The target was thioredoxin from Oscillatoriales, and the binder was a nanobody, numbered here sequentially along its chain.

Target sequence: MTANPIDLTTESFKSEVIESTDPVLVDFFAPWCGPCRVMNPLVATIAQDYAGVLKVAKLNVDDAPAIASQYKITAIPSLLVFRNGEVIEHLPGLISQAKLKERLQSLGLAPTALV

Starting nanobody: QVQLQESGGGLVQAGGSLRLSCAASGGTSSIITMAWFRQAPGKAREFAAGINDGGSRTDYEDSVKGRFTISRDNAKNTMYLQMNSLKPEDTAVYYCAATNLVLWRLRGSESDLDYWGKGTQVTVSS

All structures and binding effects described below were predicted by computation, and none was measured in a laboratory.

## V102M + D112N

Both mutations lay in the nanobody's CDR3. Val102 packed against the target's Trp32, Cys33, Pro35 and Ile76 and formed a backbone hydrogen bond with Ile76, while Asp112 hydrogen-bonded to the target's Thr74. The mutant was predicted to bind better and became the incumbent. Met102 and Asn112 kept the same partners, so the contacts did not explain the gain.

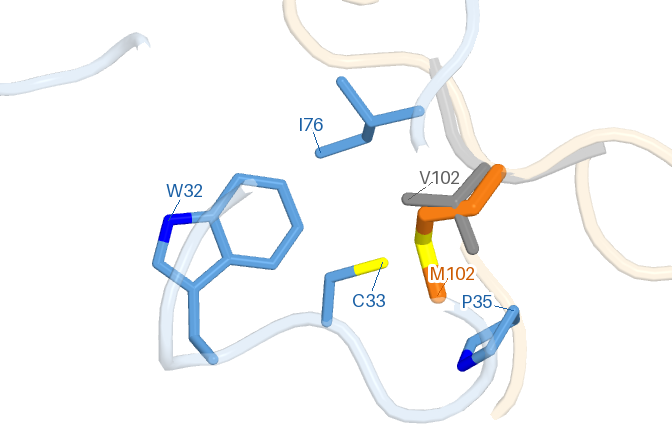
V102M beside the target's Trp32, Cys33, Pro35 and Ile76, with the old side chain gray, the new one orange and target residues blue. Only one of the repeated predictions is pictured each time, with dashes for its possible hydrogen bonds; the text goes by what most predictions agree on, which may be fewer bonds.

## N52S + M102S + S109G

The incumbent's Met102 lay against the target's Trp32, Cys33, Pro35 and Ile76. Asn52 in CDR2 had no stable contact, and Ser109 in CDR3 only grazed the target's Thr74. This combination ranked far lower, and no reliable binding mode emerged. Serine may have been too small for the nonpolar patch, although the other mutations could have disturbed the loops.

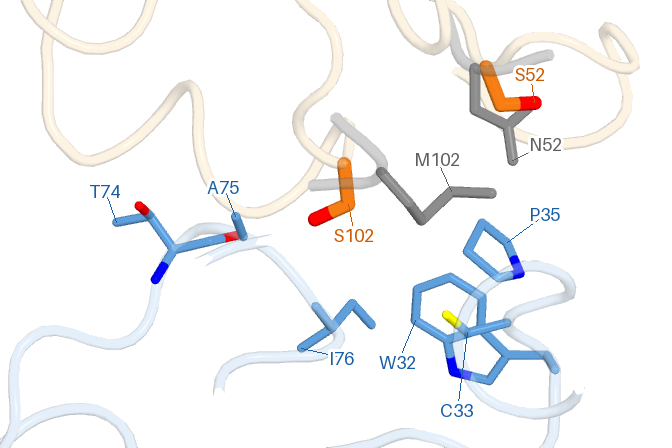
M102S + N52S, overlaid on the incumbent's pose, near the target's Trp32, Cys33, Pro35 and Ile76.

## M102S + L103M

Serine again replaced Met102, this time alongside a mutation of Leu103, which rested on the target's Ala75. The pair was expected to reduce affinity. Ser102 retained Pro35, Ile76 and the backbone bond but lost Trp32 and Cys33, while Met103 touched both Thr74 and Ala75. The lost packing probably outweighed that extra reach.

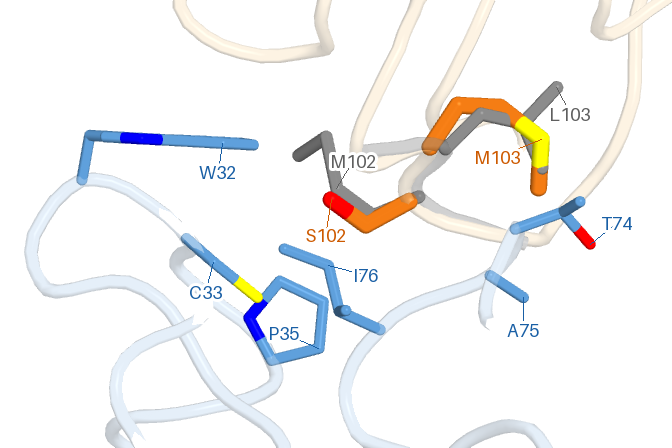
M102S + L103M with the target's Trp32, Cys33, Pro35 and Thr74 to Ile76.

## S56D + L101F + L113Y

Of these nanobody residues, only Leu101 in CDR3 had a steady partner, the target's Ala75. Together the mutations were predicted to strengthen binding, and all were carried forward. Phe101 extended from Ala75 to Pro92 and Gly93, Asp56 and Tyr113 made no lasting contact, and the nanobody's Asn112 gained packing against Thr74. The ring was the likeliest contributor, since proline and glycine offer surfaces on which an aromatic group can lie flat.

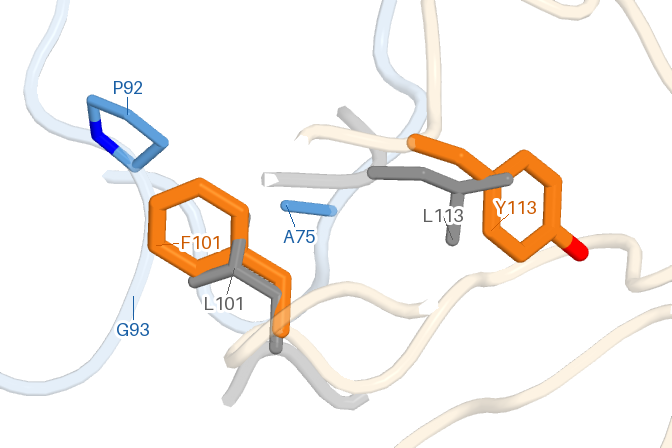
L101F + L113Y with the target's Ala75, Pro92 and Gly93.

## F101Y + L103F

Phe101 now covered the target's Ala75, Pro92 and Gly93, whereas Leu103 only brushed Trp32 and Thr74 to Ile76. The mutant was predicted to bind much worse and could not be placed with confidence. Tyrosine's hydroxyl may have lacked room or a partner, or the rigid ring at 103 may have crowded the interface.

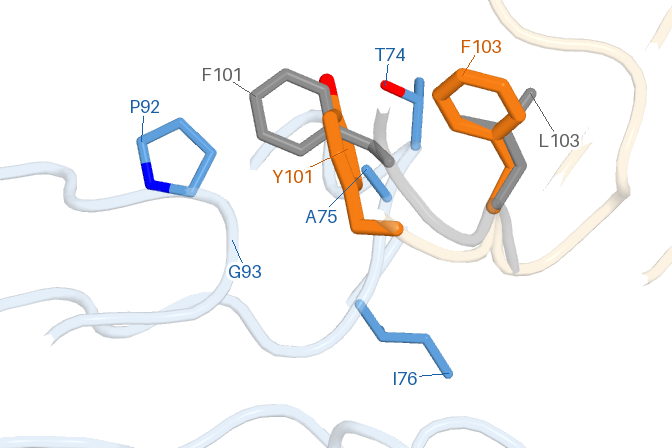
F101Y + L103F near the target's Thr74 to Ile76, Pro92 and Gly93.

## R57G + M102R

Arg57 in CDR2 packed against the target's Trp32, which Met102 also contacted, along with Cys33 and Pro35. Replacing both was predicted to diminish binding sharply, and the pose became uncertain. Glycine removed a side chain that can stack on tryptophan, while arginine brought a bulky charge to a nonpolar patch. Either could have been responsible.

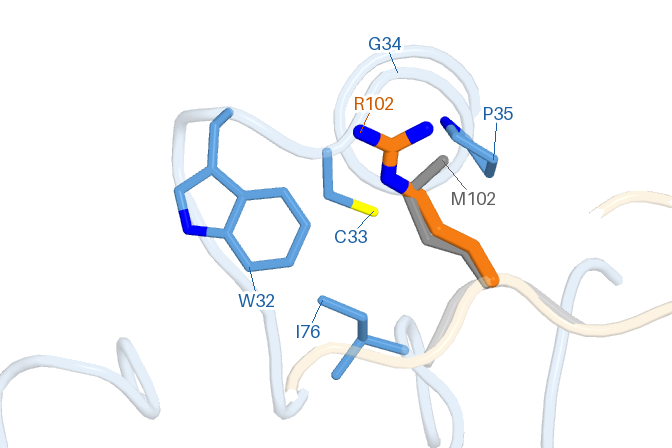
M102R, overlaid on the incumbent's pose, near the target's Trp32 to Pro35 and Ile76.

## R57P + W104F

Here the mutation of Arg57, the neighbor of the target's Trp32, accompanied one at Trp104 in CDR3. That tryptophan packed against the target's Val61, Pro65, Ala68 and Ile76, and formed hydrogen bonds with Asp62 and, through its backbone, Thr74. The mutant ranked far lower, with no dependable pose. Phenylalanine is smaller and lacks the indole NH that presumably bonded to Asp62, and proline may also have distorted CDR2.

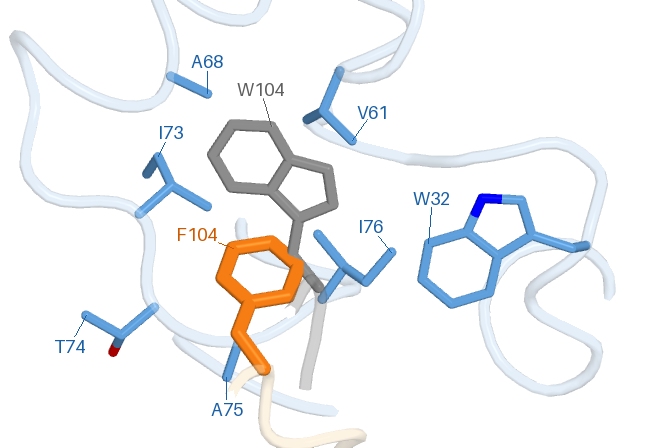
W104F among the target's Trp32, Val61, Ala68 and Ile73 to Ile76.

## R57I + F101Q + W104T

These mutations altered the nanobody's contacts with Trp32 (Arg57), with Ala75, Pro92 and Gly93 (Phe101), and with the pocket around Val61 and Ala68 (Trp104). They were expected to reduce affinity greatly, and no convincing complex was obtained. Exchanging both aromatic rings for smaller polar groups probably removed much of the buried surface.

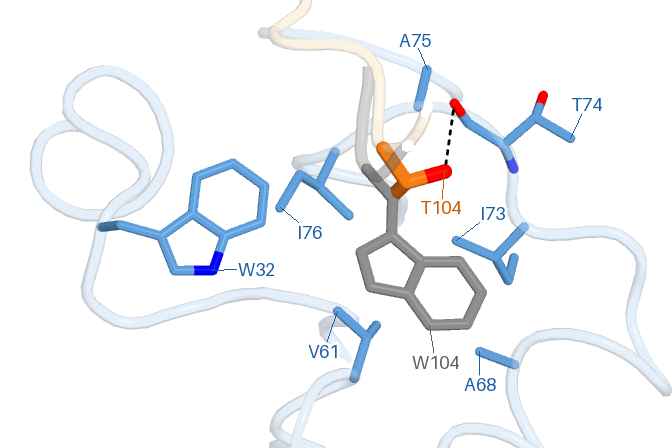
W104T beside the target's Trp32, Val61, Ala68 and Ile73 to Ile76.

## R57S + F101Y + R105S

In the incumbent, Arg57 leaned on the target's Trp32 and Phe101 on Ala75, Pro92 and Gly93, while Arg105 in CDR3 lightly touched Pro65 and Ser69. Binding was predicted to weaken markedly, and the mutant's position was unresolved. Tyr101 had now appeared in both this mutant and F101Y + L103F, suggesting that its hydroxyl was unwelcome, though the loss of Arg57 could also explain this result.

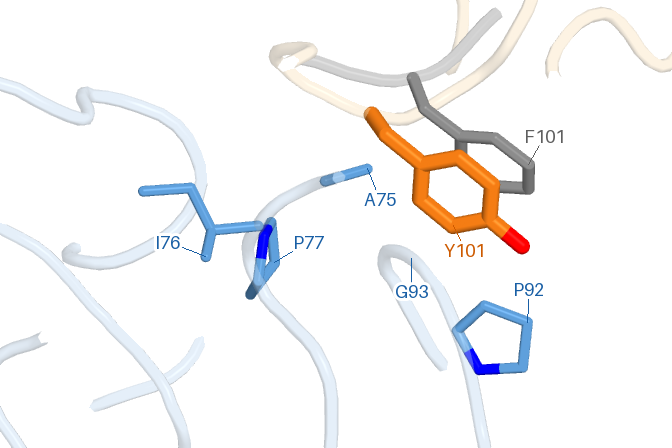
F101Y near the target's Ala75, Ile76, Pro77, Pro92 and Gly93.

## I32L + M102T + R105K

The nanobody's Ile32, in CDR1, had no steady contact. Met102 packed against the target's Trp32, Cys33 and Pro35, and Arg105 skimmed Pro65 and Ser69. The set was predicted to boost binding, and this mutant became the incumbent. Thr102 packed against Trp32, Cys33 and Ile76 and kept the backbone bond, Leu32 just reached Pro35, and Lys105 had no stable partner. Threonine, branched like the original valine, has a methyl group that may have preserved packing serine could not, but no mutation could be credited alone.

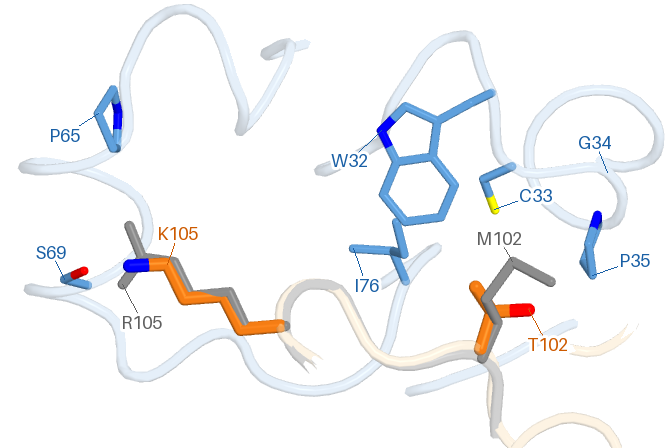
M102T + R105K with the target's Trp32 to Pro35, Pro65, Ser69 and Ile76.

## F101K + T102S

Phe101 lay across the target's Ala75, Pro92 and Gly93, and Thr102 sat against Trp32, Cys33 and Ile76. The mutant ranked far lower. Lys101 retained only Ala75, while Ser102 touched Pro35 and Ile76 but again missed Trp32 and Cys33. The backbone bond to Ile76 survived, which suggested that it could not compensate for the loss of ring and methyl packing.

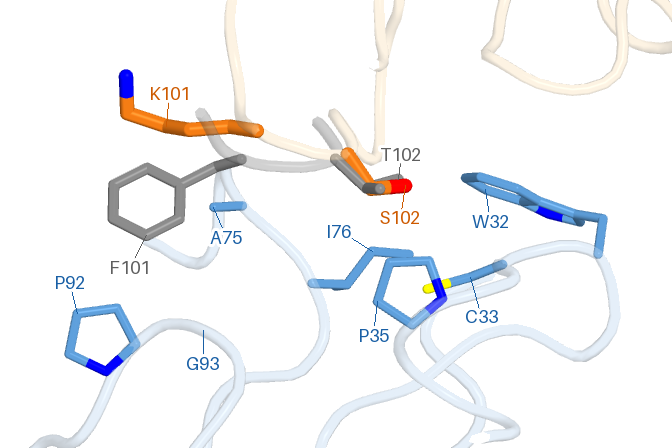
F101K + T102S with the target's Trp32, Cys33, Pro35, Ala75, Ile76, Pro92 and Gly93.

## R57W + W104N + N112H

Arg57 contacted the target's Trp32, and Asn112 by now only grazed Thr74. Trp104 packed against Val61, Pro65 and Ala68, with hydrogen bonds to Asp62 and Thr74. Far worse binding was predicted, without a trustworthy pose. Asparagine can donate a hydrogen bond but was probably too small to fill the pocket. As with every replacement of Trp104, the accompanying mutation at 57 clouded the interpretation.

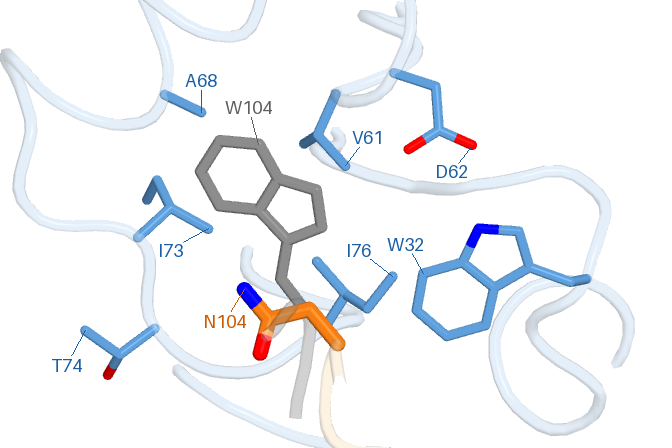
W104N near the target's Trp32, Val61, Asp62, Ala68, Ile73, Thr74 and Ile76.

## L32F + T102P + L103I

The nanobody's Leu32 brushed the target's Pro35, and Leu103 brushed Trp32 and Thr74 to Ile76. Thr102 packed against Trp32, Cys33 and Ile76 and was bonded to the Ile76 backbone. The mutations were predicted to diminish binding severely, leaving no credible pose. Proline lacks a backbone NH and restricts the chain, so it may have disrupted the pairing with Ile76.

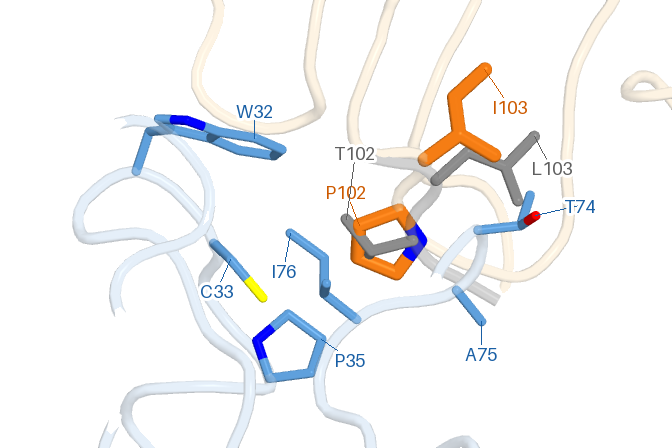
T102P + L103I near the target's Trp32, Cys33, Pro35 and Thr74 to Ile76.

## R57W + T102N + N112H

Arg57 and Thr102 both contacted the target's Trp32, the latter also meeting Cys33 and Ile76, while Asn112 was only marginally in touch with Thr74. A large reduction in affinity was expected, and the binding mode was again uncertain. Asparagine's polar amide may have suited the patch poorly, but R57W + N112H had also been present in an earlier mutant that ranked far lower.

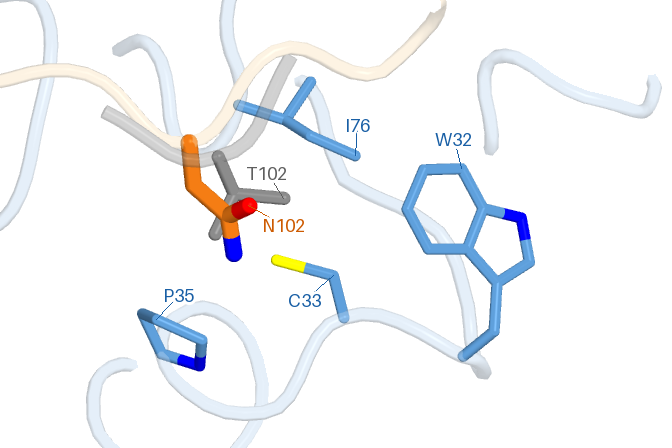
T102N beside the target's Trp32, Cys33, Pro35 and Ile76.

## T102K + L103S

Thr102 was packed against the target's Trp32, Cys33 and Ile76, and Leu103 made only glancing contacts nearby. The pair was predicted to weaken binding substantially and yielded no reliable pose. Lysine, like arginine, probably brought an unwelcome charge to this patch, and serine at 103 may have deprived the loop of support.

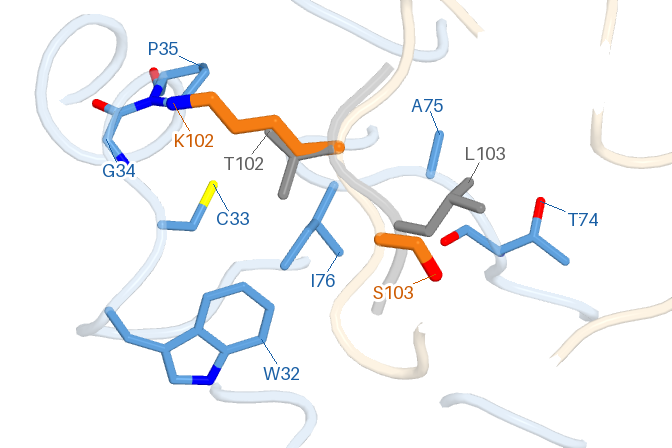
T102K + L103S, overlaid on the incumbent's pose, near the target's Trp32 to Pro35 and Thr74 to Ile76.

## The best design and the target's preferences

The best design was the mutant produced by I32L + M102T + R105K. It differed from the start by I32L + S56D + L101F + V102T + R105K + D112N + L113Y, had a confidently modelled interface and was predicted to bind far better.

Final nanobody: QVQLQESGGGLVQAGGSLRLSCAASGGTSSILTMAWFRQAPGKAREFAAGINDGGDRTDYEDSVKGRFTISRDNAKNTMYLQMNSLKPEDTAVYYCAATNFTLWKLRGSESNYDYWGKGTQVTVSS

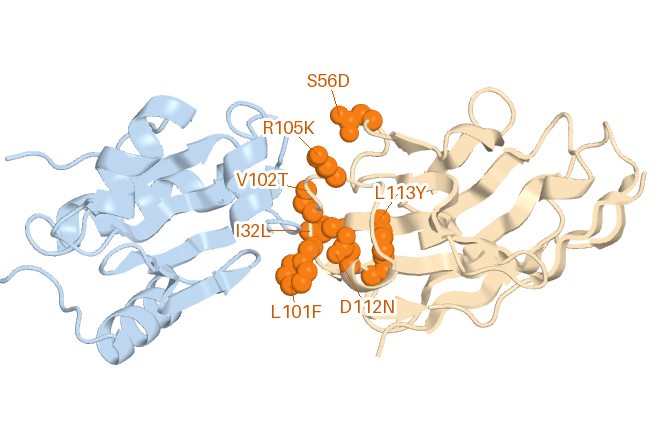
The final complex, with the target pale blue, the nanobody pale orange and side chains that differ from the start as orange spheres.

The predictions favored an interface carried by nanobody positions 57, 101, 102 and 104. At 101, they preferred a nonpolar ring spanning the target's Ala75, Pro92 and Gly93. At 102, they favored an uncharged side chain able to pack against Trp32 and Cys33, as threonine, methionine and valine did, with a backbone free to bond to Ile76. Trp104 supplied both bulk against Val61, Pro65 and Ala68 and hydrogen bonds to Asp62 and Thr74, while Arg57 rested on the target's Trp32.

The predictions argued against tyrosine, glutamine or lysine at 101, against serine, asparagine, proline or a positive charge at 102, and against replacing Arg57 or Trp104. Because every mutant combined several mutations, these preferences remain inferences from recurring patterns.